Biochemist: The target is a rhodanese-related sulfurtransferase from Ferrimonas.

Target sequence: MKTRVFLMLASVVLPTMVNATEAPRTPSKAELLAQLEAKYATKPEKISLREAHGIWQQGDALFFDVNTPELWEDGRVPGAVFFNVADWQALLPEDKEQLMVFYCANRMCLASDYAAEAVWEMGYTNIKLMPDGIYNWRRDGYPYENDEKLASKQNQ

Starting minibinder: NLTAKEFLEILFELGEGGELFPIESYYIYKMGKENGFSDEEIAKEMKKYNPNFEEELKYFKKLVK

Computed backbone of the complex, before any changes:
């Protein structure tokens, strides 16, 4: 499994930046780093595996799996939607208050953080992150499905 | 001010590298557009980080001004 990390840090100077032109311009390095820090500060709520499992049991949430196809095929939250696709916006519900839980592999994986943040910026208001991911979900003994289990069910 | 190449290098160097998922490529593309880079400038530099970017861009364009 590949781990992807975007490092973001530190001090925010909220500028009254003067003299910005009306035309688009490219940033300095300092401006880019400040922008990255501001985005980091506005993250969707992180929830524990226990909380996510409780939400899953209620049946009212959409779970989005932001993993590689190989990990998805091997194990996912039952009923999850595969989000690692180019046309991911087509997977989003019309109801912007729909509860959505994003997850990927484990705490080293940030793909679900970026997904949740991007969707939050599109105006969705009920978004949670499950940062422990599918590896820890399975390790703690929560239900999961995979292609092998579904094939067994189909033979019944 | 940063060129598109330098912009992407900073973002990619701050990350651990590796294969970019479509959502990660979208996020980088959106940041590039918000910071004044053209589709052409971003796509040129994104190819070395995501060989599928041009296909994915067809979906991203309608989400970003």
């Amino acid at each position: 499994m590949k781990t992807r990390v975007f490092l973001m840090l530190a001090s925010v100077v909220l500028p009254t930046m003067v003299n910005a032109t009306e035309a688009p311009r490219t940033p300095s390095k300092a401006e880019l780093l400040a922008q990255l820090e501001a985005k980091y500060a506005t993250k969707p709520e992180k929830i524990s595996l226990r909380e996510a499992h409780g939400i899953w049991q209620q049946g009212d949430a959409l779970f989005f799996d932001v993993n590689t196809p190989e990990l998805w095929e091997d194990g996912r939250v039952p009923g999850a939607v595969f989000f690692n696709v180019a046309d991911w916006q087509a997977l989003l519900p019309e109801d912007k208050e729909q509860l959505m839980v994003f997850y990927c592999a484990n705490r080293m994986c940030l793909a679900s953080d970026y997904a949740a943040e991007a969707v939050w910026e599109m105006g969705y208001t009920n978004i949670k992150l499950m940062p422990d991911g599918i590896y820890n979900w399975r390790r703690d003994g929560y239900p999961y499905e995979n292609d092998e289990k579904l094939a067994s069910k189909q033979n019944q | 001010n940063l060129t598109a190449k330098e912009f992407l290098e900073i973002l990619f160097e701050l990350g651990e590298g590796g294969e970019l998922f479509p959502i990660e490529s979208y996020y980088i593309y959106k940041m590039g557009k918000e910071n004044g880079f053209s589709d052409e400038e971003i796509a040129k530099e994104m190819k070395k980080y995501n060989p599928n970017f041009e296909e994915e861009l067809k979906y991203f364009k309608k989400l970003v001004k």

Structural biologist: All structures and binding effects here are computed, and would need experiments to confirm them.

Biochemist: The first step changes the binder's Leu14 to Phe and Phe21 to Asp. What do the originals touch?

Structural biologist: Leu14, in helix 1, grazes target Leu33 and Leu36, while Phe21, in a loop, lies against target Val66, Asn67, Thr68, Asn84 and Ala111. Predicted affinity decreases. Phe14 packs on target Leu33, but Asp21 keeps only Asn84. A charged group may suit that partly nonpolar patch poorly, though either change could be responsible.

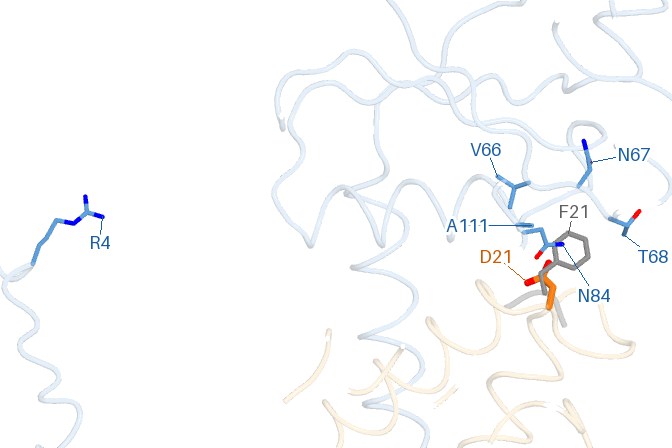
Phe21 to Asp near target Val66, Thr68, Asn84 and Ala111, with the old side chain gray, the new one orange and target residues blue. These views use one predicted model apiece and draw its polar contacts as dashes; the discussion ignores those that don't recur across predictions.

Biochemist: What about Gly36 to Asp with Tyr59 to Arg?

Structural biologist: Gly36, in a loop, skims target Arg25, and Tyr59, in helix 4, rests on target Ala86 and Asp87. Predicted affinity is about the same. Asp36 packs on that arginine, while Arg59 hydrogen-bonds to the backbone of target Ala86 and meets Gln89. Losses elsewhere may offset these gains.

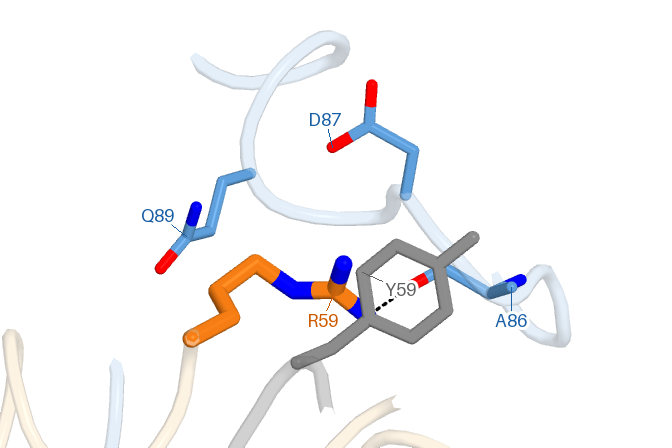
Tyr59 to Arg beside target Ala86, Asp87 and Gln89.

Biochemist: And Tyr59 to Gly alone, taking the ring off target Ala86 and Asp87?

Structural biologist: Again, predicted affinity hardly moves. Gly59 only brushes target Gln89, so the tyrosine's contacts appear dispensable.

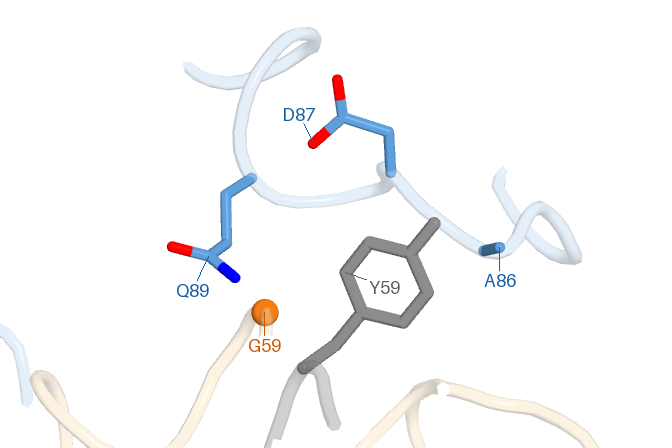
Tyr59 to Gly, with target Ala86, Asp87 and Gln89.

Biochemist: Next come Leu14 to Tyr, Leu20 to Arg and Pro22 to Arg.

Structural biologist: Leu14 grazes the two target leucines, Leu20 has no stable contact, and Pro22, in helix 2, sits on target Asn84, Val85 and Ala86. This step decreases predicted affinity. Tyr14 reaches target Leu36 and Tyr40, Arg20 finds no partner, and Arg22 makes a backbone hydrogen bond to target Asn84. However, the binder's Leu2 loses its bond to target Thr26, and Phe21 leaves target Val66. Proline's rigidity may help position this region, but its effect isn't isolated.

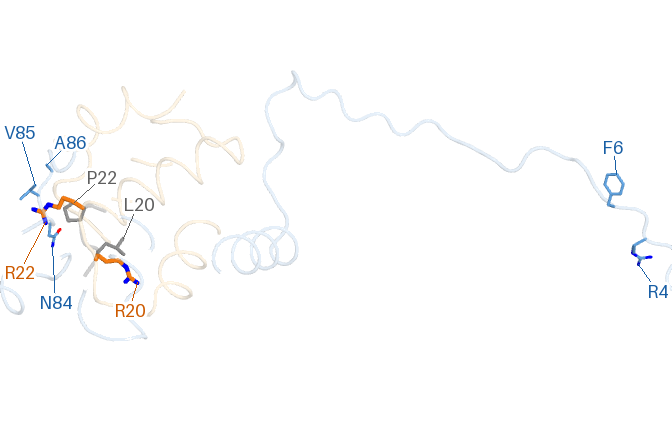
Pro22 to Arg and Leu20 to Arg, with target Asn84, Val85 and Ala86.

Biochemist: How do Phe21 to Pro and Lys62 to Pro fare?

Structural biologist: Phe21 covers the patch around target Val66 and Ala111, whereas Lys62, in helix 4, has no lasting contact. Predicted affinity increases, and this becomes the current lead. Pro21 only skims target Thr68 and Asn84, and Pro62 has no partner. Yet the binder's Ile23 gains packing on target Val66 and Asn84, plus a backbone hydrogen bond to the latter. Helix 2 may seat better, although I can't divide the credit between the prolines.

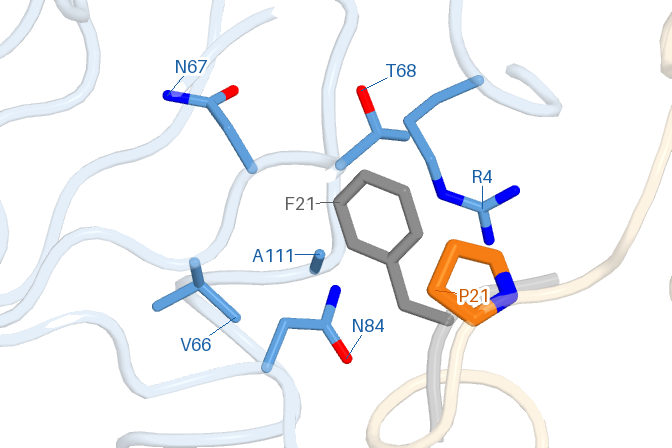
Phe21 to Pro near target Val66, Thr68, Asn84 and Ala111.

Biochemist: On that background, what do Gly15 to Gln and Asn35 to Gln do?

Structural biologist: Gly15, in helix 1, barely meets target Lys2. Asn35, in helix 2, packs on target Pro27 and hydrogen-bonds to target Gln35. Predicted affinity stays roughly level, so neither is kept. The pose shifts: Gln15 hydrogen-bonds to target Tyr114, but the binder's Gln35 only grazes target Ala10, and its Asn1 leaves target Thr26 and Pro27. It looks like an even trade.

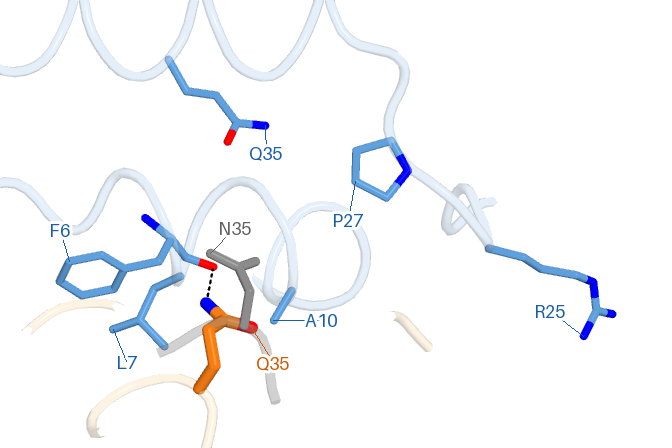
Asn35 to Gln, with target Ala10, Pro27 and Gln35.

Biochemist: What happens with Ile23 to Ala?

Structural biologist: Ile23, in helix 2, nestles among target Val66, Phe83, Asn84, Trp88, Tyr114 and Ala115. Predicted affinity decreases sharply. Alanine retains only Phe83, Trp88 and Ala115, and the backbone bond to Asn84 disappears. A methyl group probably underfills this largely hydrophobic pocket. Since the change comes alone, it is good evidence that Ile23 is an anchor.

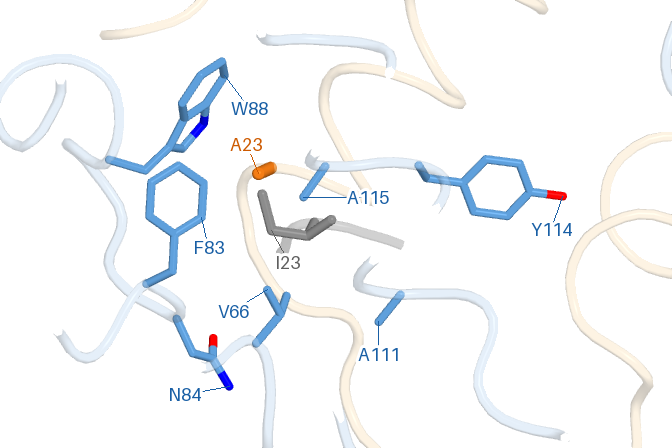
Ile23 to Ala among target Val66, Phe83, Asn84, Trp88, Tyr114 and Ala115.

Biochemist: Now Leu2 to Met, paired with Pro22 to Glu.

Structural biologist: Leu2, at the binder's N-terminus, packs on target Pro27, Ser28, Lys29 and Leu32, with backbone hydrogen bonds to Thr26 and Pro27. Pro22 rests on target Asn84 through Ala86. There is a large decrease in predicted affinity, and no reliable placement emerges from which to read contacts. Both changes add flexibility, which might loosen two separate footholds.

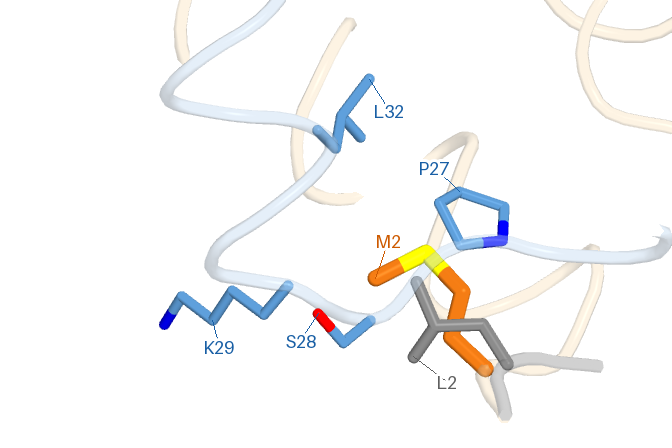
Leu2 to Met, with target Pro27, Ser28, Lys29 and Leu32.

Biochemist: Suppose we take Lys5 to Glu, Pro21 to Trp and Gly32 to Ala.

Structural biologist: Lys5, in helix 1, and Gly32, in helix 2, have no steady partners, and Pro21 skims target Thr68 and Asn84. Together the changes increase predicted affinity, so all three enter the current lead. Trp21 lays its broad ring on target Thr68 and Pro69, while Glu5 and Ala32 stay out of contact. The new packing may help, but so could alanine, which generally stabilizes a helix relative to glycine.

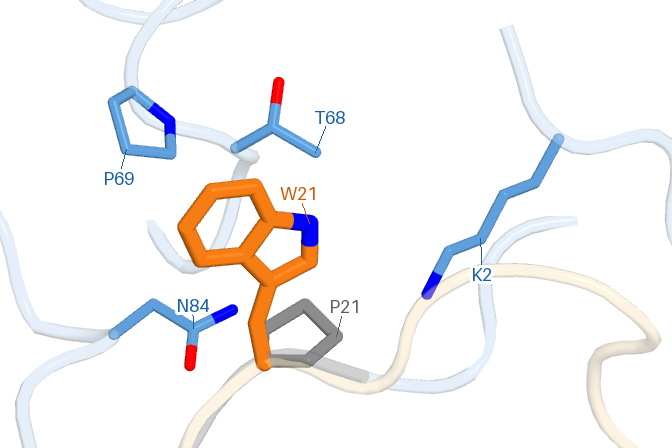
Pro21 to Trp near target Thr68, Pro69 and Asn84.

Biochemist: Where do Glu19 to Thr, Ile23 to Arg and Leu63 to Phe take us?

Structural biologist: Glu19, in a loop, has no regular contact, Ile23 fills its pocket, and Leu63, in helix 4, leans on target Trp88. Predicted affinity decreases steeply, and the binder's position becomes too uncertain to assign contacts. I suspect the long, charged arginine in a hydrophobic pocket, given the sensitivity to alanine there, but the other changes may contribute.

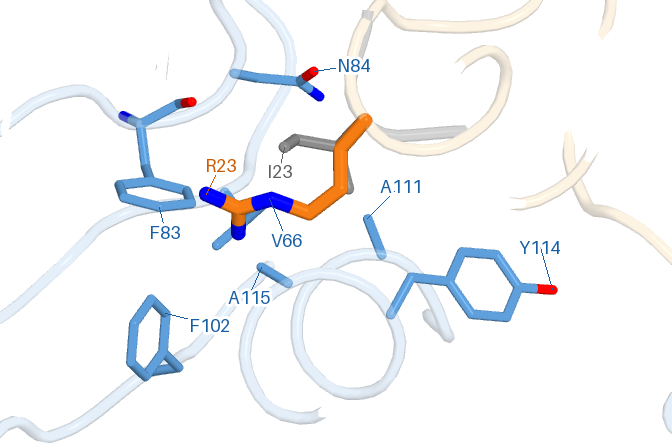
Ile23 to Arg, overlaid on the earlier design's pose, near target Val66, Phe83, Tyr114 and Ala115.

Biochemist: What about Asn1 to Phe and Leu2 to Phe?

Structural biologist: Asn1 touches target Thr26 and hydrogen-bonds to its backbone, and Leu2 grips the stretch from there to target Leu32. With this pair, predicted affinity decreases. Both rings pack only on Thr26, and the hydrogen bonds of both positions vanish. Bulky aromatics may keep the binder's backbone from lying close to that target loop.

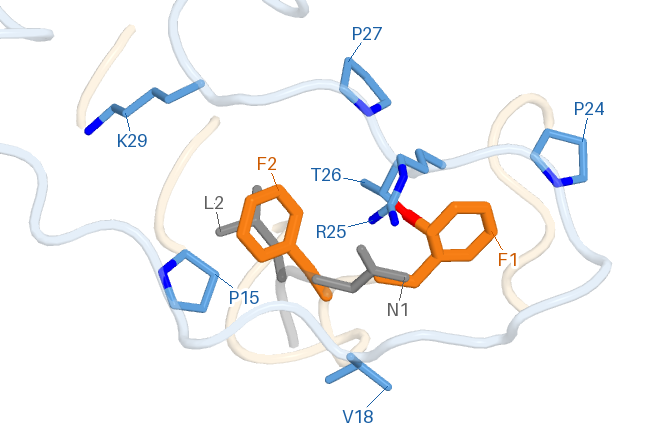
Leu2 to Phe and Asn1 to Phe, with target Thr26, Pro27 and Lys29.

Biochemist: And Ile28 to Phe by itself?

Structural biologist: Ile28 sits in helix 2 with no consistent target contact. The change increases predicted affinity and joins the current lead. Phe28 only brushes target Tyr114, but the binder's neighboring Tyr27 regains packing and a hydrogen bond with target Glu117. The benefit may be indirect, with the larger ring helping to position the helix.

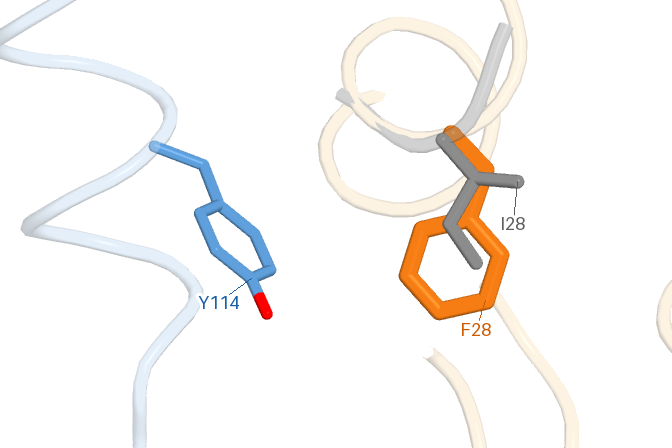
Ile28 to Phe beside target Tyr114.

Biochemist: The next step combines Leu2 to Lys, Lys30 to Arg and Glu56 to Arg.

Structural biologist: Leu2 holds the target's Thr26 loop and Leu32. Lys30, in helix 2, forms a salt bridge with target Glu121 but lies near the like-charged target Lys39. Glu56, in helix 4, packs on target Ala86. Predicted affinity decreases greatly. Arg30 bridges to both target Glu117 and Glu121, but Arg56 scarcely reaches Ala86, Lys2 has no stable contact, and Asn1 loses its hydrogen bond. The loosened N-terminus plausibly costs more than an extra salt bridge supplies.

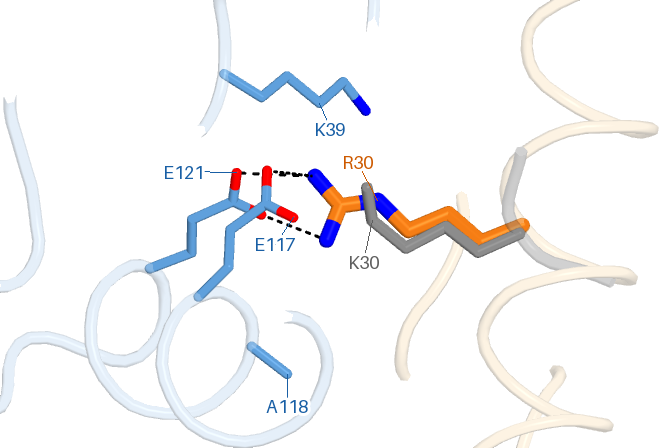
Lys30 to Arg, with target Lys39, Glu117 and Glu121.

Biochemist: How about Glu16 to Phe and Tyr26 to Phe?

Structural biologist: Glu16, in a loop, touches target Met108, and Tyr26, in helix 2, packs on target Trp88 and Ala118. Predicted affinity is essentially unchanged, and the current lead stands. Each phenylalanine keeps the same partners, suggesting that position 26 has little need for its hydroxyl.

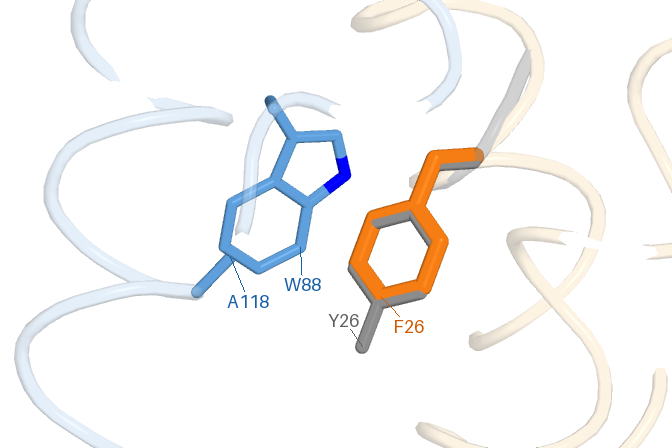
Tyr26 to Phe against target Trp88 and Ala118.

Biochemist: Then Asn1 to Gln, Leu2 to Ile and Phe28 to Met?

Structural biologist: Asn1 and Leu2 lie along target Thr26 and Pro27, with Leu2 extending to Leu32, and Phe28 brushes target Tyr114. Here predicted affinity decreases. Gln1 still hydrogen-bonds to target Thr26, but Ile2 retains only the backbone bond to Pro27. Met28 has no partner, and the binder's Tyr27 loses target Glu117. Isoleucine's different branching may fit poorly, and removing the ring at 28 may undo its earlier benefit.

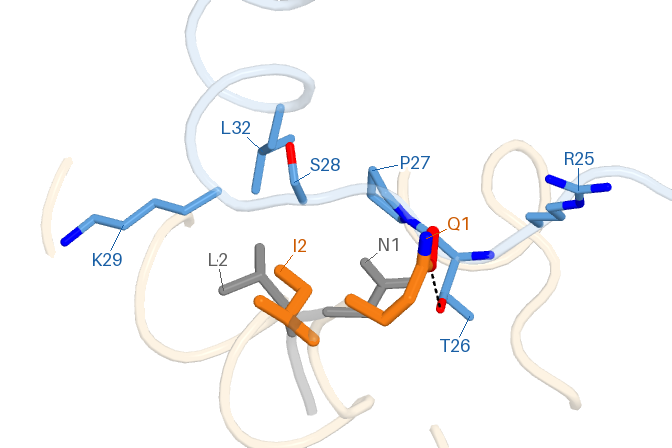
Leu2 to Ile and Asn1 to Gln, with target Thr26, Pro27, Lys29 and Leu32.

Biochemist: What follows from Ile10 to Leu, Glu24 to Asn and Leu63 to Ile?

Structural biologist: Ile10, in helix 1, packs on target Lys29 and Leu32. Glu24, in helix 2, hydrogen-bonds to target Asn84 and touches Ala111 and Tyr114. Leu63 rests on target Trp88. The result is a major decrease in predicted affinity. Leu10 and Ile63 keep those partners, with Ile63 adding target Gln89, but Asn24 retains only Tyr114. The shorter, neutral side chain is my main suspect, though the contacts don't fully explain so large a drop.

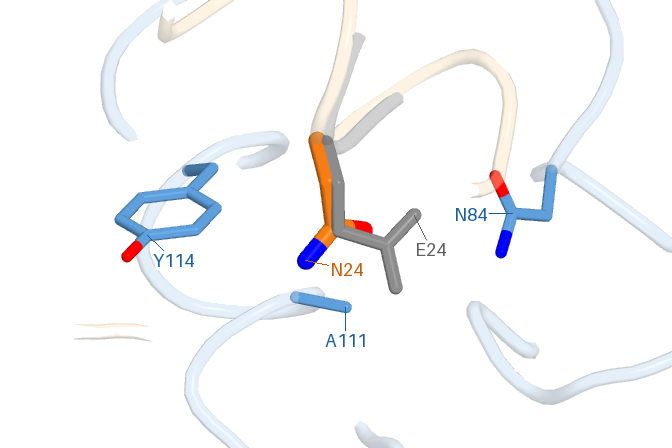
Glu24 to Asn near target Asn84, Ala111 and Tyr114.

Biochemist: And Leu11 to Phe?

Structural biologist: Leu11, in helix 1, packs on target Leu36. Predicted affinity decreases. Phe11 meets target Tyr114 instead, and the binder's Glu24 loses contact with target Ala111. The ring probably fits leucine's space poorly and disturbs the nearby packing.

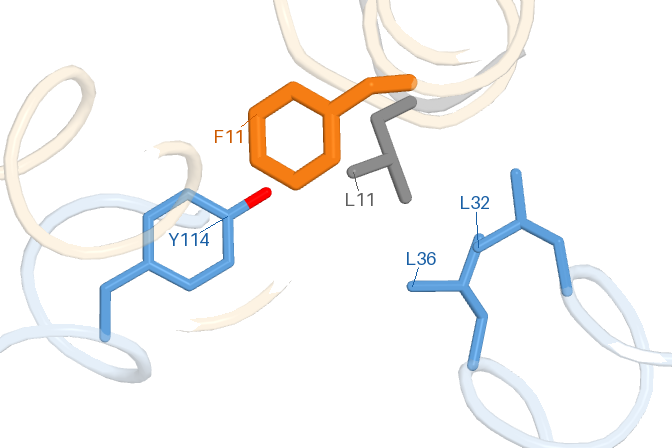
Leu11 to Phe among target Leu32, Leu36 and Tyr114.

Biochemist: Which design comes out best overall?

Structural biologist: The one carrying Lys5 to Glu, Phe21 to Trp, Ile28 to Phe, Gly32 to Ala and Lys62 to Pro. Its predicted affinity is far above the starting design's, and its interface is confidently modelled.

Final sequence: NLTAEEFLEILFELGEGGELWPIESYYFYKMAKENGFSDEEIAKEMKKYNPNFEEELKYFKPLVK

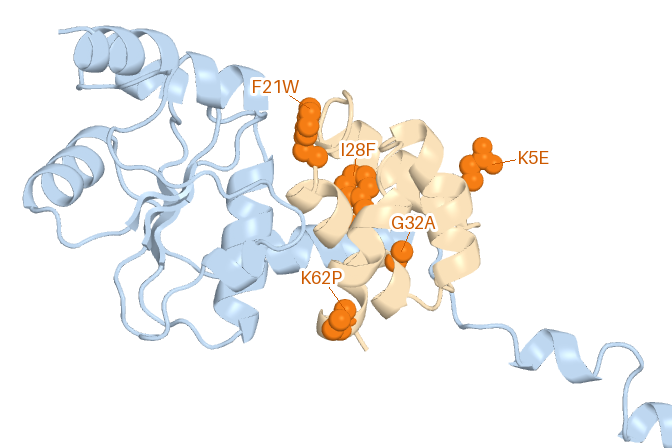
The final complex, with the target pale blue, the binder pale orange and side chains that differ from the start as orange spheres.

Biochemist: So what does this target want from a binder?

Structural biologist: The predictions favor two anchors. One is Ile23, filling the hydrophobic pocket around target Val66, Phe83 and Trp88, flanked by a rigid Pro22 and by Glu24 bonding to target Asn84. The other is Leu2, supported by Asn1, with its backbone against target Thr26 and Pro27 and its side chain reaching Leu32. They also favor leucine at binder position 11 and phenylalanine at 28, where it seems to help Tyr27 meet target Glu117. Tryptophan suits position 21, a ring suffices at 26, and 59 is tolerant.

They disfavor shrinking Ile23 or putting an aromatic ring at 11. On the less certain evidence of combined changes, they also disfavor charge at 21 or 23, shortening Glu24, and replacing Leu2 or Pro22, even when new contacts appear elsewhere.